Tuning a minibinder against a Bacteroidota RNA methyltransferase

The starting design is a 73-residue helical minibinder that lays its first two helices against an RNA methyltransferase from Bacteroidota, or possibly one domain of it. All structures here are predicted, and every verdict on binding is computed from them rather than measured.

Target sequence: MQKLPHNDIVRISPNNLSTTERHPIVLLLDNIRSAHNVGSSLRSADGALIEQVILSGYSPSPDHKSAMKTALGAQDFVPWTQSVDPAQTIRDYKKKGYIIAALEITDSPTQVDELSMSHFPLLLIAGNEVNGVSDEIMNLCDLSIEIPQYGAKQSLNVSVAVGIALFNLVERYRSFAQPNLV

Starting binder: SDTLLKALKMFLRFMESEVERVKEGDDNDEEALKALEKYLSEVIEYFEENLGGDEEKAQIPKQIKELLKKLKQ

Folding the sequences together gives this model.
Amino acid sequence: MQKLPHNDIVRISPNNLSTTERHPIVLLLDNIRSAHNVGSSLRSADGALIEQVILSGYSPSPDHKSAMKTALGAQDFVPWTQSVDPAQTIRDYKKKGYIIAALEITDSPTQVDELSMSHFPLLLIAGNEVNGVSDEIMNLCDLSIEIPQYGAKQSLNVSVAVGIALFNLVERYRSFAQPNLV
Amino acid sequence: SDTLLKALKMFLRFMESEVERVKEGDDNDEEALKALEKYLSEVIEYFEENLGGDEEKAQIPKQIKELLKKLKQ
Repeated sequence: MQKLPHNDIVRISPNNLSTTERHPIVLLLDNIRSAHNVGSSLRSADGALIEQVILSGYSPSPDHKSAMKTALGAQDFVPWTQSVDPAQTIRDYKKKGYIIAALEITDSPTQVDELSMSHFPLLLIAGNEVNGVSDEIMNLCDLSIEIPQYGAKQSLNVSVAVGIALFNLVERYRSFAQPNLV
Repeated sequence: SDTLLKALKMFLRFMESEVERVKEGDDNDEEALKALEKYLSEVIEYFEENLGGDEEKAQIPKQIKELLKKLKQ
């Protein structure tokens, strides 16, 4: 039984990474140009206590000095790996039973509130700051997730979109994946 | 559905905890402060550009602006 947090986000020690129960969400950052956006996304992944971050294409390594400063140490507290072939990585996760979701604006988005238990574990893909998620990668996705809008939108910082999406997915998962068994 | 509003509140609490940690000095260096300041500004920009008619969600950018002021003190 987990104690419910109040007013605190607890950072898990690097020595305890393998023993930590994490939300069944993986984040794939494909062709993210900015070390700032990688670092900020790692902070969100750590704060949301997700399973893993995968970096592919030209995304800066978390060991890069600018990414390390933006990540505020999160690169030591959330598991991360690199992928040389994101399409193959996605296919491998499909075989493991992951639902593949693009963080993108499409003509048929899925609202996070529409997700059910069967949509987890989930792999969320965020793409290039300018071009978004490539068509090749989009063709491998099962659904797309649109972040909430309050009005007219001109631009969207990818690391902000990632942060909101991860916390939304976590709250959705927690709403049905952790029932009181007592 | 209350899930989105709950998620936005948790996101806000996450940003609050990050501001507190940086100000407590464990990670308090100039580059860490600048990176968090930039991120908070990007979050404010998103909410202001996408602000709708929902008054409760309109309070979020105001709260983040207060966090930004706290970070700069």

The binder's first helix sets Ala7, Met10, Phe11 and Phe14 against a patch around the target's Ile164 and Phe167, and its Glu18 forms a salt bridge with target Arg43. From the second helix, Tyr39, Val43 and Tyr46 gather around target Val160.

The first mutant changes lysine 6 to arginine and tyrosine 46 to phenylalanine, and it is expected to help. Arg6 rests on target Glu171 as the lysine did. Without its hydroxyl, residue 46 loses a hydrogen bond to the target's Pro148 backbone and trades Ile147 and Leu156 for Tyr150, keeping Val160 and Ile164. A plain ring may suit this greasy patch, though either mutation could be responsible. This becomes the working design.

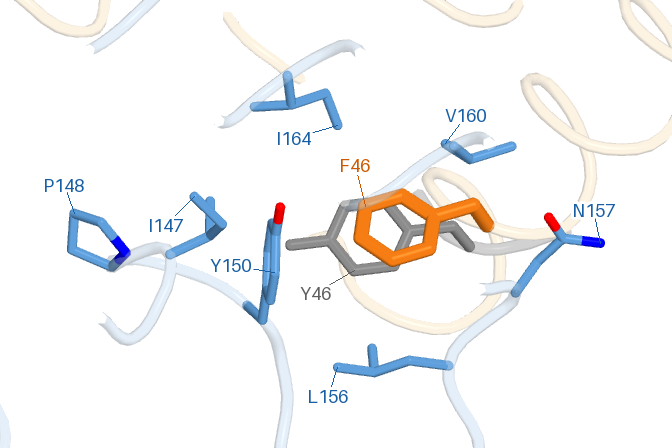
Tyrosine 46 to phenylalanine near target Pro148, Tyr150 and Ile164, with the old side chain gray, the new one orange and target residues blue. These views use one predicted model apiece and draw its polar contacts as dashes; the text counts only contacts that most of the models share.

Changing phenylalanine 14 to asparagine and phenylalanine 46 to methionine is expected to hurt badly. Phe14 spans the target's Arg43, Ser44, Gly47 and Phe167, while the small, polar asparagine reaches only Phe167. Met46 keeps target Ile164 and finds Leu156 but leaves Tyr150 and Val160. Broad rings probably cover these surfaces better.

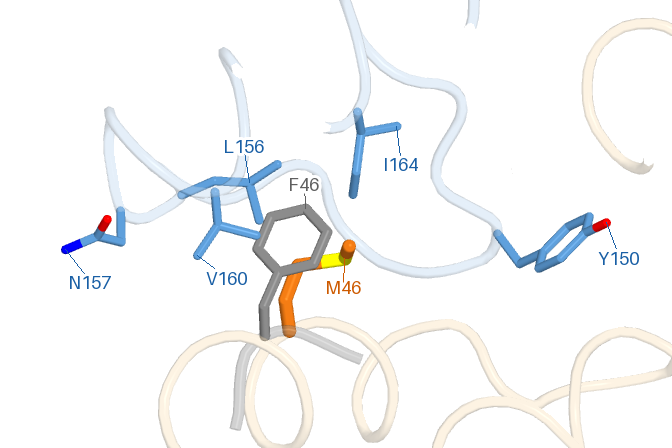
Phenylalanine 46 to methionine beside target Tyr150, Leu156, Val160 and Ile164.

Arginine 21 to phenylalanine, with glutamate 31 to methionine, is also expected to hurt a great deal. Arg21 donates a hydrogen bond to the target's Leu72 backbone, which phenylalanine cannot do. Met31 still touches target Lys69 but has no charge for the salt bridge. Either polar link could matter.

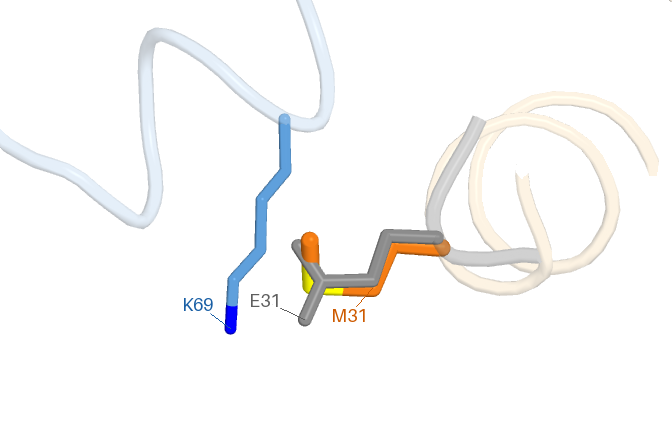
Glutamate 31 to methionine beside target Lys69.

The next mutant takes methionine 10 to glycine and arginine 21 to alanine, and the expected harm is large. Met10 lies against target Phe167 and Glu171, whereas glycine only grazes Phe167 and may also loosen the helix. Ala21 gives up the bond to target Leu72.

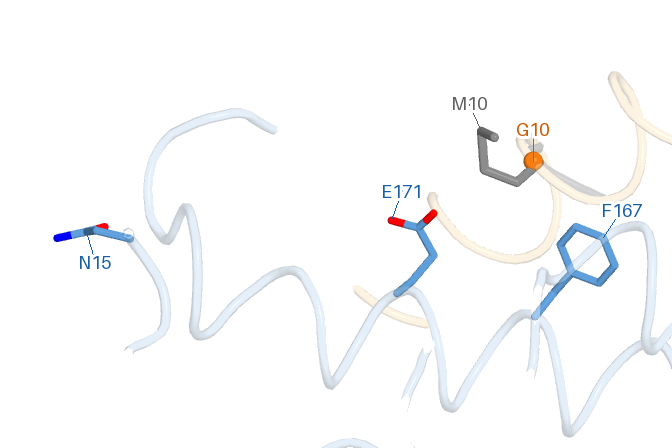
Methionine 10 to glycine near target Phe167 and Glu171.

Pairing arginine 21 to alanine with valine 22 to isoleucine is expected to hurt severely. The larger Ile22 settles against target Leu72, but the hydrogen bond to that residue's backbone is gone again. The repeated pattern suggests Arg21 matters, although it is never changed alone.

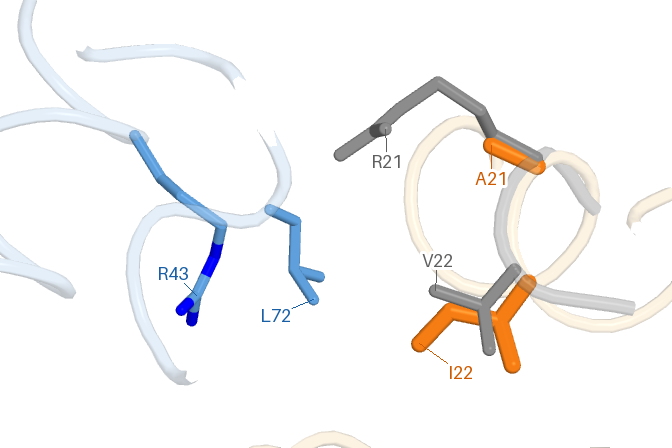
Arginine 21 to alanine and valine 22 to isoleucine near target Arg43 and Leu72.

Glutamate 31 to methionine and glutamate 42 to arginine are together expected to hurt. Arg42 keeps a hydrogen bond to the target's His36, adds one to Asn37 and touches Asn157. Met31 loses the salt bridge to target Lys69, which may outweigh those gains, though the charge reversal at 42 could carry its own cost.

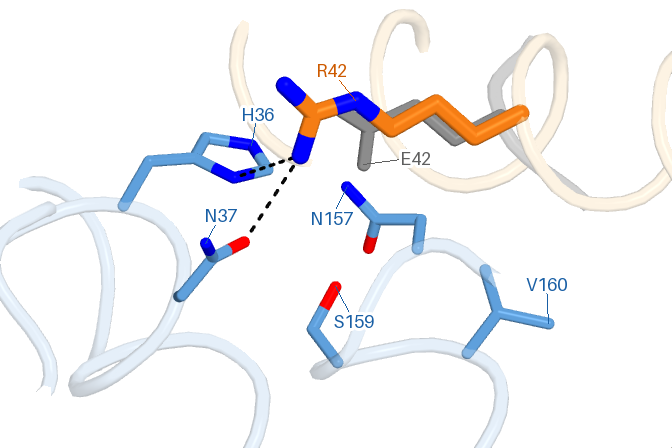
Glutamate 42 to arginine among target His36, Asn37 and Asn157.

With leucine 36 to methionine and phenylalanine 46 to arginine, predicted binding is badly hurt. Leu36 only brushes target Arg43, while Phe46 sits on target Tyr150, Val160 and Ile164. The mutant cannot be placed reliably, so its contacts are unknown, but a charge in that nonpolar patch is a plausible problem.

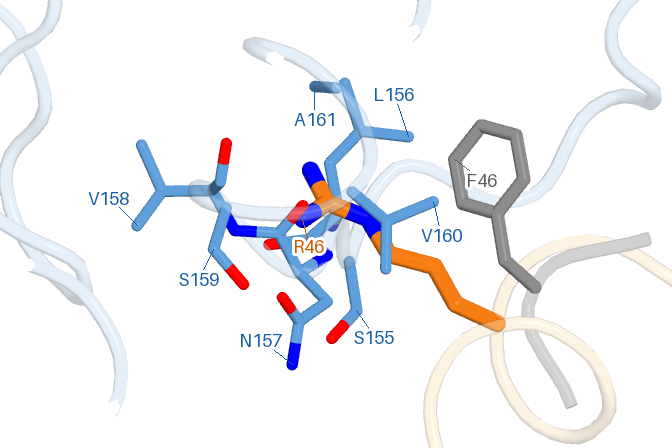
Phenylalanine 46 to arginine, overlaid on the working design's pose near target Leu156, Asn157 and Val160.

Turning phenylalanine 11 to glutamine and leucine 36 to asparagine is expected to hurt greatly. Phe11 covers the target's Gly163, Ile164 and Phe167, and the mutant has no dependable modelled position. Two polar replacements may weaken both the interface and the binder's own packing.

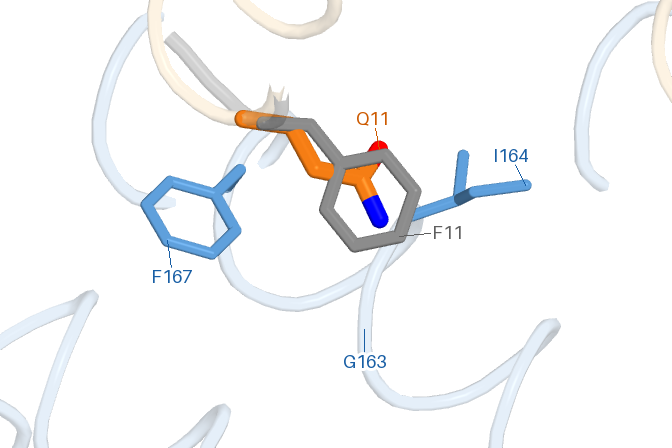
Phenylalanine 11 to glutamine by target Gly163, Ile164 and Phe167.

Threonine 3 to histidine comes with tyrosine 39 to asparagine, a combination expected to hurt sharply. His3 loses threonine's hydrogen bond to target Asp113. Asn39 only skims the target's Ser40, Ser159 and Val160, probably being too short to fill the ring's place, and the binder shifts.

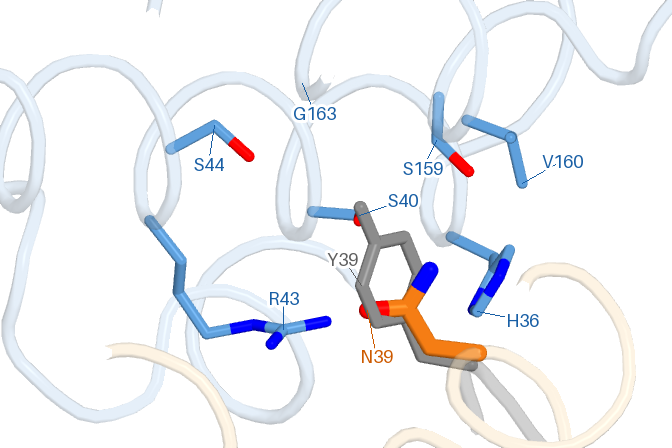
Tyrosine 39 to asparagine near target Ser40, Ser159 and Val160.

For alanine 7 to isoleucine plus alanine 35 to asparagine, the expected harm is heavy. Ala7 tucks against target Phe167, Asn168 and Glu171, and Ala35 against target Thr70. No trustworthy arrangement emerges for the mutant, perhaps because these close approaches leave little room for larger side chains.

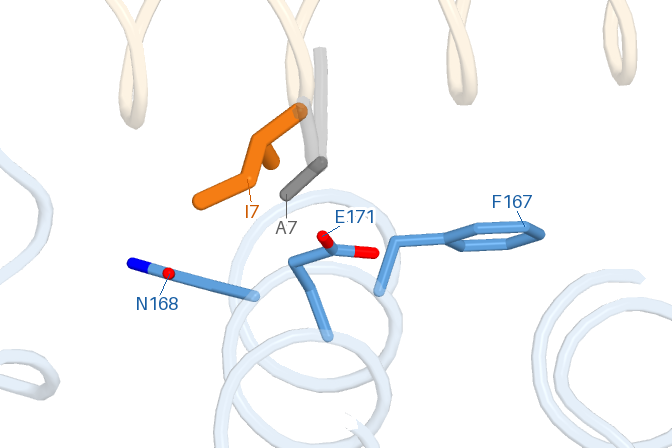
Alanine 7 to isoleucine beside target Phe167, Asn168 and Glu171.

A mutant with alanine 7 to leucine and glutamate 49 to asparagine is likewise expected to hurt a lot. Leu7 reaches target Ile164 and leaves Glu171, while the binder shifts and its Ser1 and Thr3 lose their hydrogen bonds to target Asp113. Residue 49 makes little contact in either form, so bulk at position 7 again looks the likelier cause.

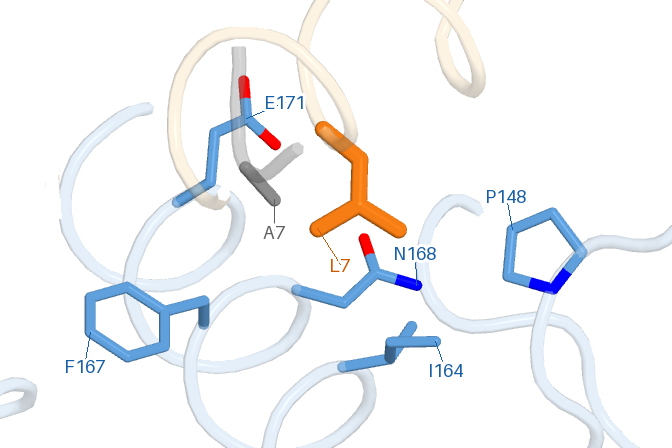
Alanine 7 to leucine near target Ile164, Phe167, Asn168 and Glu171.

Changing tyrosine 39 to phenylalanine and lysine 57 to threonine is expected to help. Phe39 holds the same target residues, Ser40, Ser159 and Val160, so the ring seems sufficient without a hydroxyl. Thr57, in the third helix, drops a hydrogen bond to target Gln149, and elsewhere binder Arg13 gains a salt bridge with target Asp8. The contacts do not settle which mutation is responsible. Both join the working design.

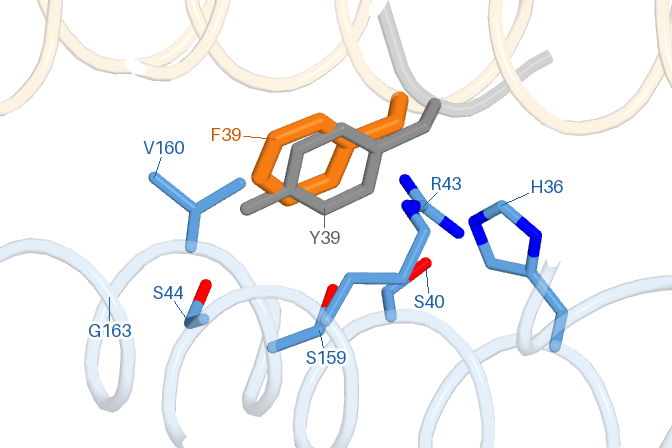
Tyrosine 39 to phenylalanine near target Ser40, Ser159 and Val160.

Glutamate 18 to aspartate, alongside alanine 32 to glutamate, is expected to hurt. The shorter Asp18 keeps the salt bridge to target Arg43 but no longer lies along that side chain, touching target Leu72 instead. Glu32 meets target Lys69 and Leu72, which alanine hardly reached. The lost packing on Arg43 may be the cost.

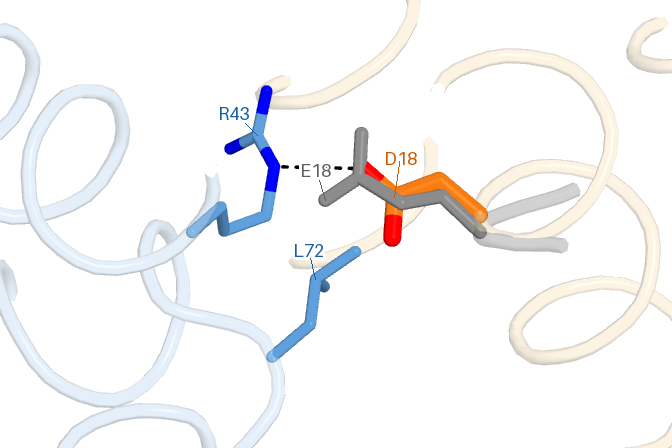
Glutamate 18 to aspartate beside target Arg43 and Leu72.

When alanine 32 to glutamate is paired with glycine 52 to glutamate, little difference is expected. Neither Glu32 nor the loop residue Glu52 makes lasting contact with the target, and the working design stays as it is. This points toward Asp18 as the previous mutant's trouble.

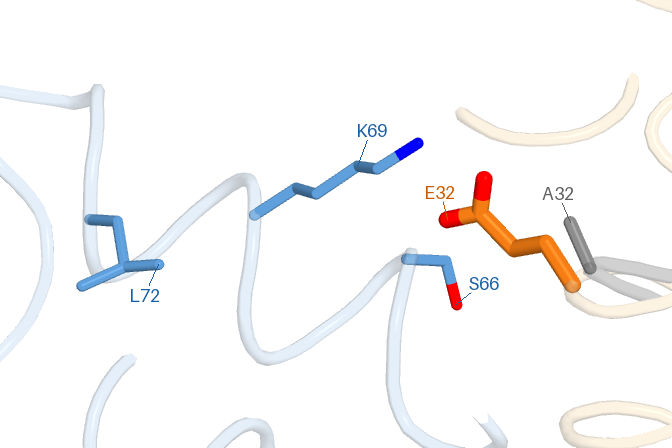
Alanine 32 to glutamate near target Ser66, Lys69 and Leu72.

Taking glutamate 18 to threonine and glutamate 42 to serine is expected to hurt markedly. Thr18 loses the salt bridge to target Arg43, Ser42 loses the hydrogen bonds to target His36 and Asn157, and the binder shifts. These short, neutral side chains apparently lack the necessary reach or charge.

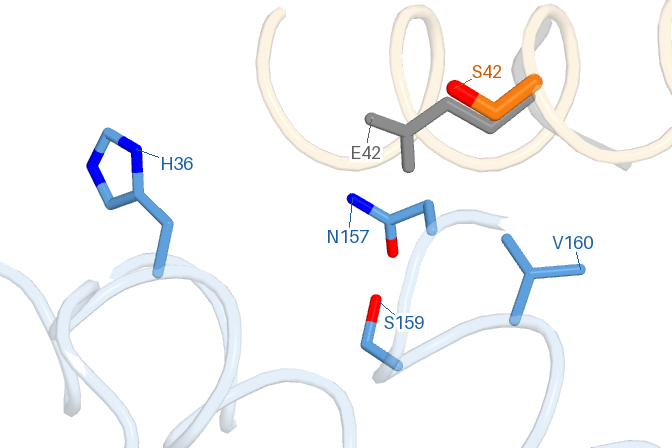
Glutamate 42 to serine near target His36, Asn157 and Val160.

The best design overall carries lysine 6 to arginine, tyrosine 39 to phenylalanine, tyrosine 46 to phenylalanine and lysine 57 to threonine. It is predicted to bind better than the start, with a confidently modelled interface.

Final binder: SDTLLRALKMFLRFMESEVERVKEGDDNDEEALKALEKFLSEVIEFFEENLGGDEETAQIPKQIKELLKKLKQ

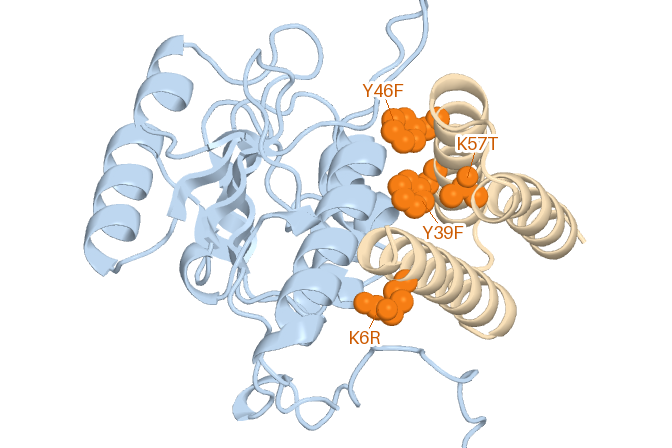
The final complex, with the target pale blue, the binder pale orange and side chains that differ from the start as orange spheres.

Because the mutations come in pairs, lessons about single positions are inferences. The predictions favor a nonpolar center, with binder Met10, Phe11 and Phe14 around target Phe167, and phenylalanines at 39 and 46 by target Val160. They also favor small alanines at 7 and, less clearly, 35.

Around that center, they favor polar side chains that reach a target partner: Glu18 for Arg43, Glu42 for His36 and Asn157, and Thr3 for Asp113. Binder Arg21 and Glu31 also seem worth keeping, although their earlier polar links are absent from the final model. The changes to avoid are bulk at position 7, polar or charged replacements for the central rings, and shorter side chains in place of the glutamates at 18 and 42.